# Tuning a nanobody against a glutaredoxin domain

The target is a glutaredoxin domain-containing protein from Bacillaceae.

Target sequence, possibly one domain of the protein: MSKKDVLIYISSNCQRNNRLLDQLDEWDINYEKKNVTENPEYMKELQGKGIFGTPVTFIDGEPILGMQKSKLKHALGIGKQSFGKN

Starting nanobody, numbered sequentially like the target: QVQLVESGGGLVQAGGSLRLSCAASESISSFYIMGWFRQAPGPEREFVATIMIGSGITYYRNSVKGRFTISRDNAKNTVYLQMNNMKPEDTAVYYCAALSDPNKMRESDFDYWGQGTQVTVSS

Co-folded model of the target and the binder:
């Protein structure tokens, strides 16, 4: 598997963002984070993509909105099953 | 059925202020995000401001940041948009919208929309 490019937009003082980051750390995922509270230009980036909140996780450029654990797991290849059966 | 009713629109001089209200027919604590969008003649409808109801975290279109403030009053089931230092380019129909799914954040994901209130800014 190619390594994934993981980018996360978050807001300060948000329990939900902290839970997402904790989950990614538990999965041992390398990610870049952009805090929209600390740098308003990051929120401008999201708004340019039609997204009006946080958290948002981009995996190889594809957004997963909110805390969608199953979608994140699947996109990151975590706990993958073998699909070698016919 | 959830109903959103906007009020507070009208005519204002450039540099003036207006406060819009959006009264919900149900507790706003049941929503994830509420916000304001606006439609001028010709251009597509555009985002103005949103507020995450639980946390109170707000987001603004860059062109209104520092001039507009979104807020909520859970006891009155109402969301407000305070618009200061208004400009002719703020002229539009302003719509209140609400979204209940915590895993959605796009304009197309908003489930409930008000009828709109006209805001006109004259020079």
């Amino acid at each position: 598997m190619s390594k994934k490019d993981v980018l996360i937009y978050i807001s300060s003082n948000c329990q939900r963002n902290n839970r997402l980051l904790d989950q990614l750390d538990e999965w041992d995922i390398n990610y870049e984070k952009k805090n929209v509270t600390e740098n308003p230009e990051y929120m401008k980036e999201l708004q340019g993509k039609g997204i009006f909140g946080t958290p948002v996780t981009f995996i190889d450029g594809e957004p997963i909105l909110g805390m969608q654990k199953s979608k994140l797991k699947h996109a990151l290849g975590i706990g993958k099953q073998s699909f070698g059966k016919n | 059925q959830v109903q959103l009713v906007e009020s507070g629109g009208g005519l204002v001089q450039a540099g003036g202020s207006l406060r819009l209200s959006c009264a919900a027919s149900e507790s706003i604590s049941s929503f994830y995000i509420m916000g304001w969008f606006r439609q001028a003649p010709g251009p597509e409808r555009e985002f103005v401001a949103t507020i995450m109801i639980g946390s109170g975290i707000t987001y603004y279109r860059n062109s209104v940041k520092g001039r507009f403030t979104i807020s909520r009053d859970n006891a009155k089931n109402t969301v407000y948009l305070q618009m200061n230092n208004m400009k002719p380019e703020d002229t539009a129909v302003y719509y209140c919208a609400a979204l209940s799914d915590p895993n959605k954040m796009r304009e197309s994901d908003f489930d409930y929309w008000g009828q709109g209130t006209q805001v006109t800014v004259s020079s």

Every structure and binding outcome here comes from prediction, and none from measurement.

## Trial 1

Would the G54D, Y59I variant be predicted to bind less well than the starting nanobody?

No, it is predicted to bind better, and it becomes the parent sequence. Both substitutions lie in CDR2. G54 has no steady contact, whereas D54 forms a salt bridge with target R16. I59 gives up the tyrosine's hydrogen bonds to target S11 and T54, keeps touching M43, and adds packing against Q47 and F52. Binder P102 and N103 lose hydrogen bonds to target R16. The charge pair, the new packing or both may explain the gain.

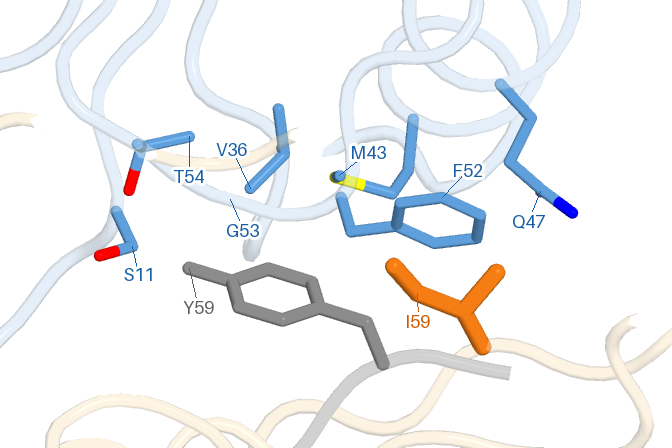
Y59I, with the old side chain gray, the new one orange and target residues, including M43, Q47 and F52, blue. These views use one predicted model apiece and draw its polar contacts as dashes; the text goes by what most predictions agree on, which may be fewer bonds.

## Trial 2

Does predicted binding survive M52Q, S55G and E107L intact?

Yes, and it improves greatly, so this becomes the parent sequence. In CDR2, M52 only rests against target G53, while Q52 hydrogen-bonds to the side chain and backbone of target T54. G55, like the serine, just grazes the target. In CDR3, L107 packs against target F52, which the glutamate hardly reaches. Binder D54 trades its salt bridge for contact with target C14 and a hydrogen bond to the Q15 backbone. An amide facing polar groups and a leucine facing an aromatic ring both make chemical sense, though neither is isolated.

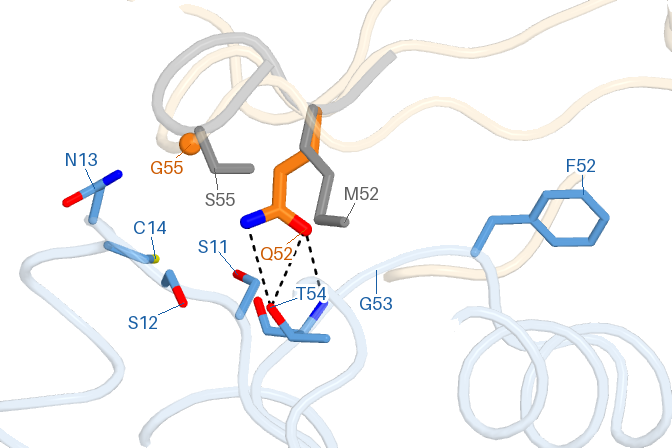
M52Q and S55G near target S11, S12, N13, G53 and T54.

## Trial 3

What is the predicted binding consequence of P102R and L107E?

Decline. It is large, and the parent sequence stays. In CDR3, R102 keeps the proline's contact with target R16 and adds a backbone hydrogen bond, but brings positive charges together. E107 still touches target F52, now offering the ring a charged group. Binder D54 also loses its bond to target Q15. Either mismatch could be responsible.

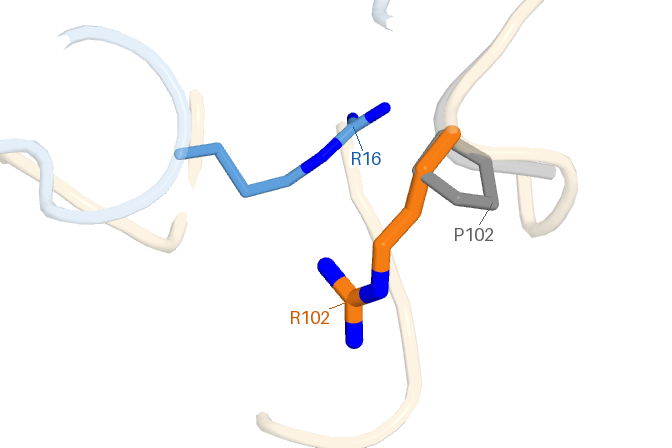
P102R beside target R16.

## Trial 4

True or false: would D54G, I59Y and L107R boost predicted affinity?

False; predicted affinity falls sharply, and the model cannot place the binder with confidence. The variant removes the aspartate that reaches target C14 and Q15, enlarges the residue against M43 and Q47, and puts a charge where leucine meets target F52. Their separate effects cannot be read here.

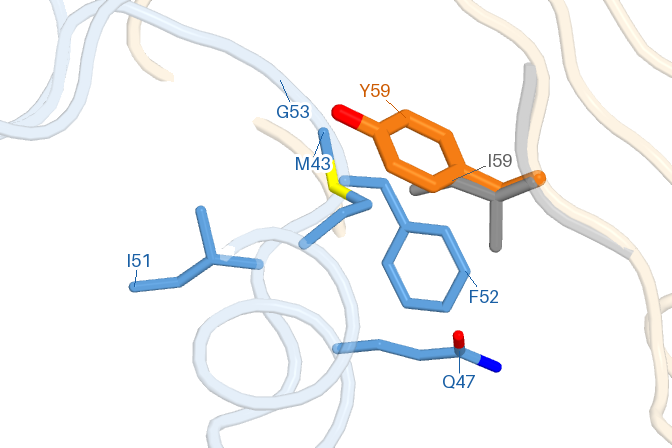
I59Y, overlaid on the parent's pose, with target M43, Q47 and F52.

## Trial 5

Would the D54E, G55F, L107I variant be expected to bind less well than the parent sequence?

Yes, it is expected to bind far less well, with no reliable pose. E54 lengthens the acid facing target C14 and Q15, F55 adds a ring where glycine skims target S12 and N13, and I107 reshapes the side chain that meets target F52. Crowding or loop strain from F55 is plausible but unproven.

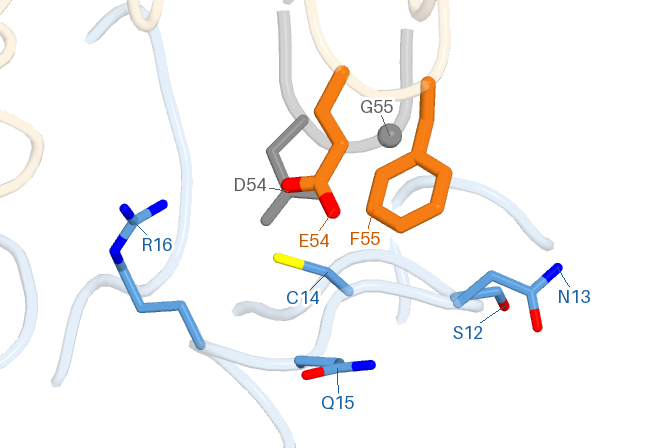
D54E and G55F beside target S12, N13, C14, Q15 and R16.

## Trial 6

Does modelled binding come through D54I and N103D intact?

No, it weakens greatly. In CDR3, D103 turns a hydrogen bond with target R16 into a salt bridge and keeps the contacts with M67 and Q68. However, I54 has no lasting contact in place of the aspartate's hold on target C14 and Q15. Binder Q52 also loses a hydrogen bond to target T54, and binder I57 leaves target V36 and M43. The loosening of CDR2 may outweigh the new salt bridge.

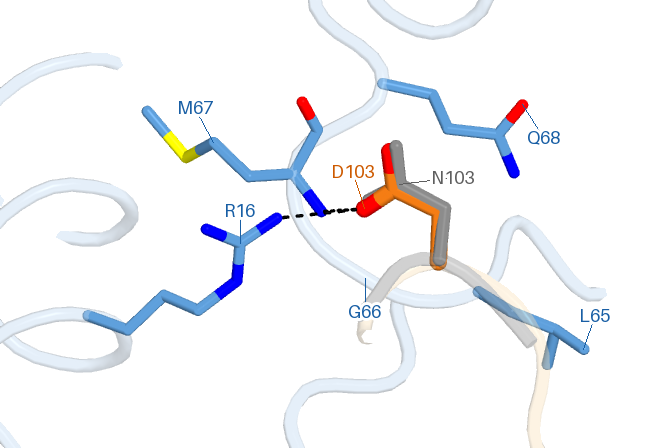
N103D with target R16, M67 and Q68.

## Trial 7

What verdict describes the predicted effect of D54F, P102E and R106K on binding?

Decline. The drop is steep, and no trustworthy pose emerges. F54 lacks a side-chain partner for the target's Q15 backbone. E102 could attract target R16 but sacrifices proline's rigidity. K106, in CDR3, keeps a positive charge but loses the guanidinium group of the arginine that bonds to the target's K49 backbone. No single cause can be picked out.

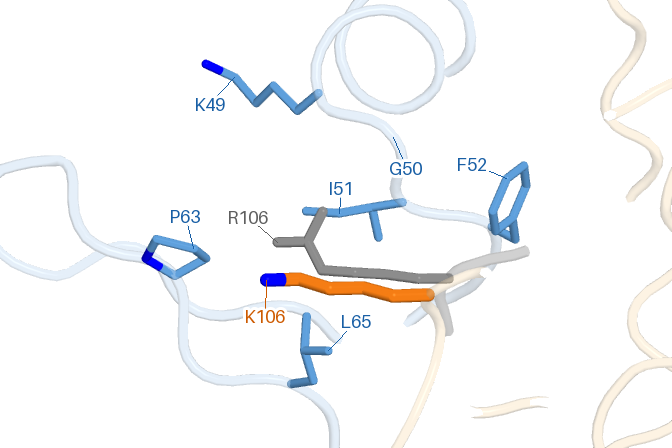
R106K near target K49, G50, I51 and L65.

## Trial 8

True or false: would D54N, I59R and R106L raise the computed affinity?

False; computed affinity drops greatly, and the binder's placement is uncertain. N54 resembles aspartate without the charge, R59 brings a charge to the largely nonpolar patch around target M43 and F52, and the L106 side chain cannot hydrogen-bond to target K49. Any of these could contribute.

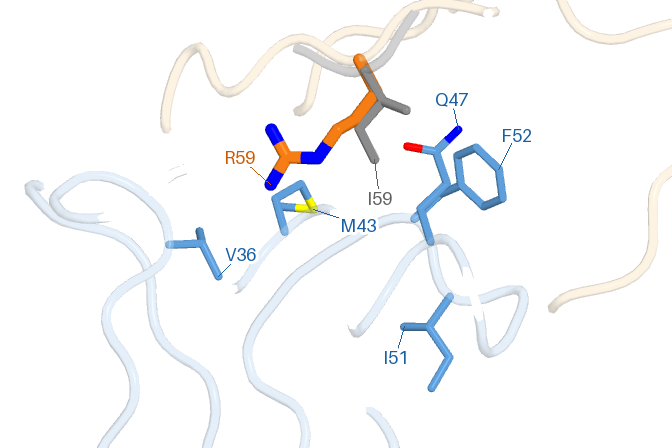
I59R, overlaid on the parent's pose, with target V36, M43, Q47 and F52.

## Trial 9

Would the R106A variant be predicted to bind less well than the parent sequence?

Yes, it is predicted to bind less well. The arginine hydrogen-bonds to the backbone of target K49, whereas alanine only brushes G50. As the sole substitution, it suggests that a long hydrogen-bond donor is useful at this CDR3 position.

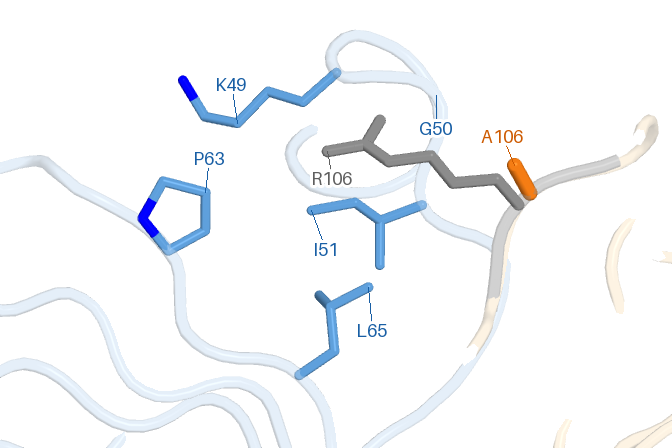
R106A near target K49 and G50.

## Trial 10

Does predicted binding survive I33P and N103G intact?

No, it weakens severely, leaving no dependable pose. I33, in CDR1, only grazes target F52 and G53, but proline could distort its backbone. G103 removes the side chain of a residue that hydrogen-bonds to target R16 and the M67 backbone and rests against Q68. Altered loop shape and lost contacts are both possible causes.

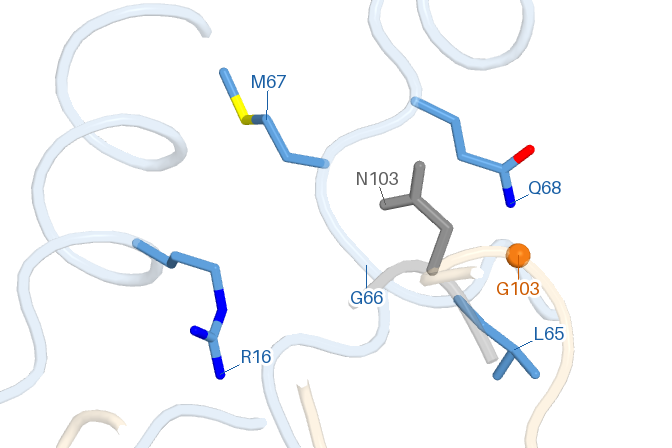
N103G with target R16, M67 and Q68.

## Trial 11

What do Y32H, D54I and M105Y do to modelled binding?

Decline. It is a large one, and the model settles on no convincing arrangement. H32 shortens the CDR1 residue that bonds to the target's T54 backbone, and I54 removes the acid facing Q15. M105, in CDR3, nestles among target I51, G53, T54, P55, V56 and L65, with a backbone-to-backbone bond to F52. A rigid tyrosine may fit there poorly, although it is not tested alone.

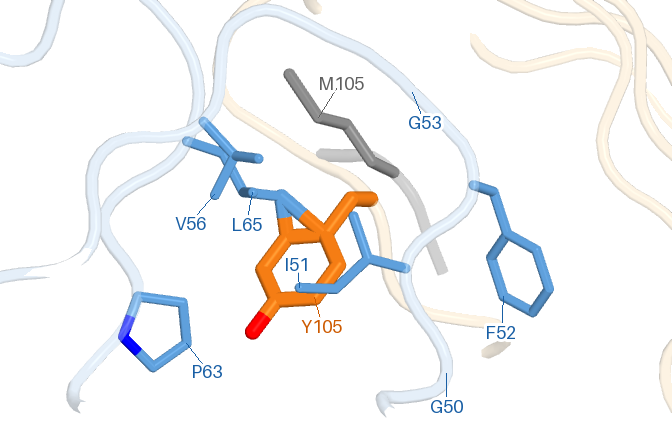
M105Y among target I51, F52, G53, V56 and L65.

## Trial 12

True or false: would D54G alone boost predicted affinity?

False; predicted affinity goes down a long way. Glycine keeps neither the contact with target C14 nor the bond to Q15. Binder Q52 also loses its hydrogen bonds to target T54, and binder I57 slips off target V36. The aspartate appears to anchor much of CDR2, and its loss may also account for a good part of trial 4.

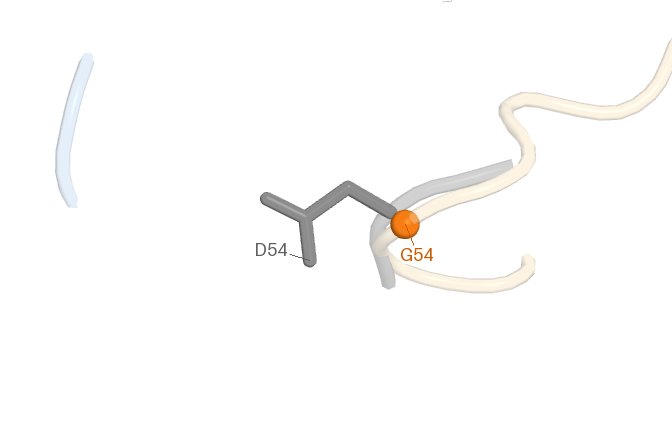
D54G, with the parent binder overlaid on the variant's pose and no target residue near enough to draw.

## Trial 13

Would the T50A variant be expected to bind less well than the parent sequence?

Yes, weaker binding is expected. T50, in CDR2, makes only glancing contact with target F52, and alanine has no steady contact. So small a difference does not readily explain the result; the threonine may help support the binder's own structure.

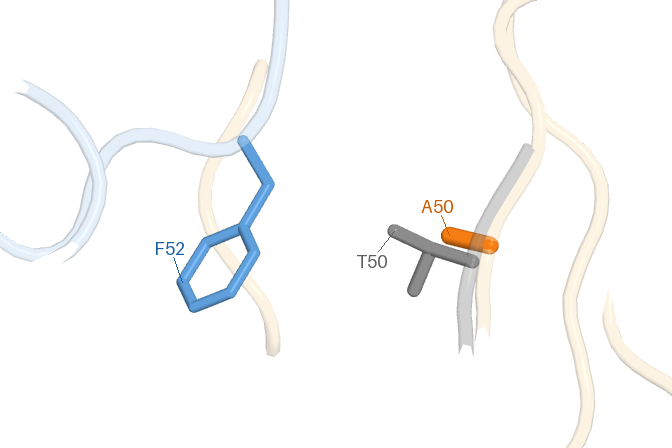
T50A beside target F52.

## Trial 14

Does computed binding hold up under I59T and R106S?

No, it weakens greatly. T59 touches the same target residues as isoleucine, M43, Q47 and F52, and binder Y60 gains a backbone bond to Q47. S106 loses the bond to target K49 and merely skims G50. Since R106A costs less, the smaller, more polar T59 may add to the loss, though the contacts do not establish this.

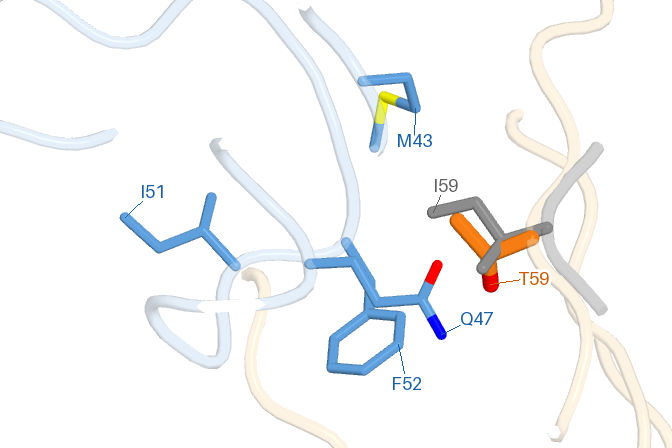
I59T with target M43, Q47, I51 and F52.

## Trial 15

Which verdict sums up the predicted binding consequence of D54E?

Improvement. The variant becomes the parent sequence. Glutamate keeps the contact with target C14 and the bond to the Q15 backbone, while binder Q52 gains a hydrogen bond to target S11. Q15 begins a helix, where exposed backbone NH groups commonly welcome a carboxylate, and the extra reach may let CDR2 sit better. The loss in trial 5 therefore probably involves G55F, L107I or both.

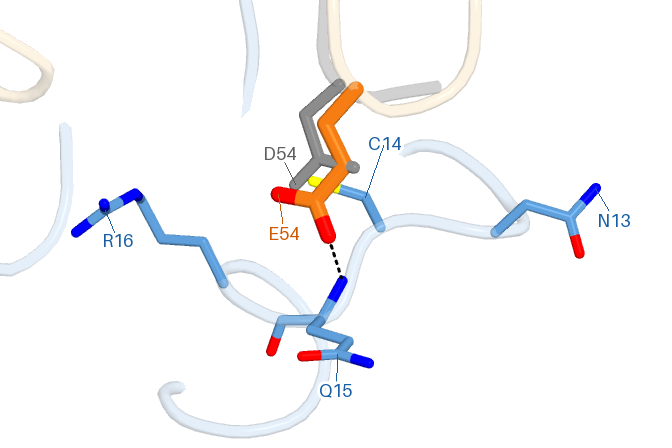
D54E with target N13, C14, Q15 and R16.

## Trial 16

True or false: would I57L boost modelled affinity?

False; modelled affinity stays about level, and the parent sequence is kept. In CDR2, leucine retains the isoleucine's packing against target V36 and M43 but loses S11 and T37, and binder Q52 loses its bond to target S11. The nonpolar contacts seem to matter more here than the exact branching.

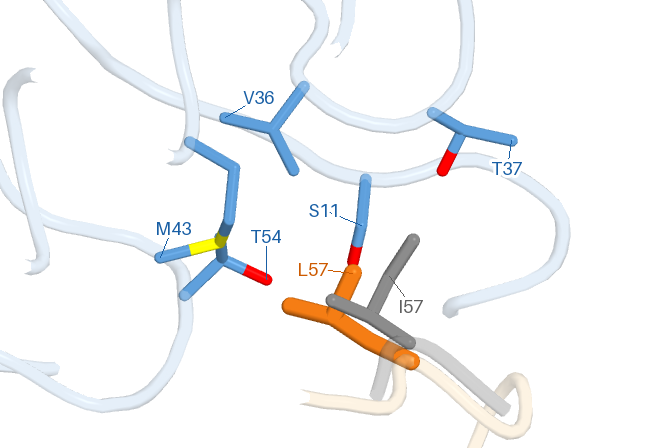
I57L with target S11, V36, T37 and M43.

## Trial 17

Would the Q52M, E54G variant be predicted to bind less well than the parent sequence?

Yes, it is predicted to bind far less well. Both substitutions restore starting residues. M52 rests against target G53 without glutamine's bonds to S11 and T54, G54 has no stable contact, and binder I57 leaves target V36. The result echoes trial 12, so losing the acid could be enough, and methionine's share is unknown.

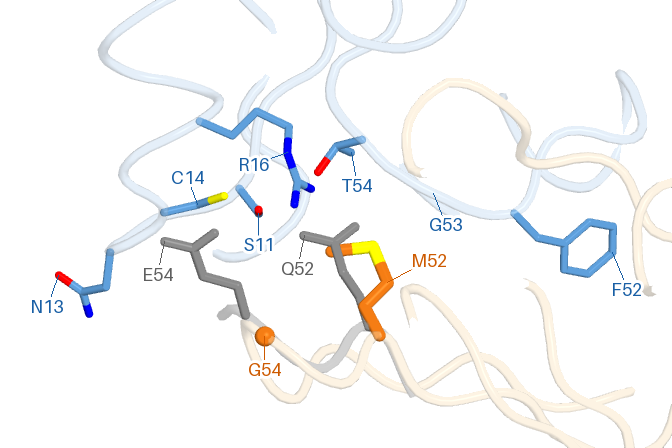
Q52M and E54G near target S11, C14, G53 and T54.

## What does this target want from a binder?

The best design is the one from trial 15, carrying M52Q, G54E, S55G, Y59I and E107L. It has a confidently modelled interface and is predicted to bind far better than the starting nanobody.

Final sequence: QVQLVESGGGLVQAGGSLRLSCAASESISSFYIMGWFRQAPGPEREFVATIQIEGGITIYRNSVKGRFTISRDNAKNTVYLQMNNMKPEDTAVYYCAALSDPNKMRLSDFDYWGQGTQVTVSS

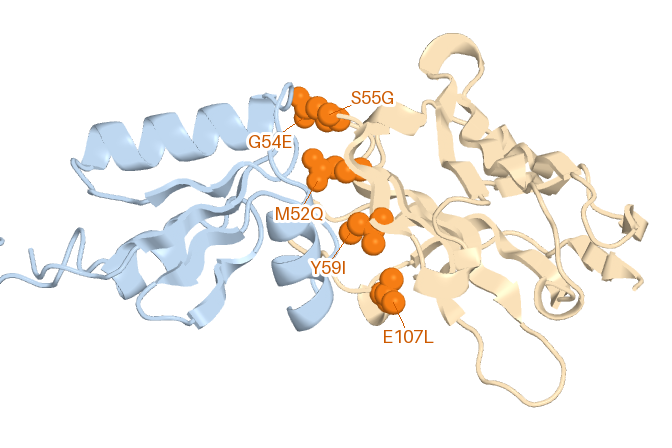
The final complex, with the target pale blue, the binder pale orange and side chains that differ from the start as orange spheres.

The predictions most clearly favor an acid at binder position 54, glutamate ahead of aspartate, facing target C14 and the Q15 backbone. Single substitutions also favor arginine over alanine at 106, reaching the target's K49 and G50 backbone, and threonine over alanine at 50. Either isoleucine or leucine serves at 57, against target V36 and M43.

Other preferences rest on combined substitutions and are less certain. They favor binder Q52 for hydrogen bonds to target S11 and T54, nonpolar I59 and L107 around target F52, and flexible M105 against the stretch from target I51 to V56. Binder Y32, P102 and N103 complete the interface at target T54, R16, M67 and Q68.

The predictions argue against removing the acid at 54 or shortening 106. More tentatively, they disfavor rings at 55 or 105, charges at 59 or 107, and trading the CDR2 hydrogen bonds for a salt bridge elsewhere.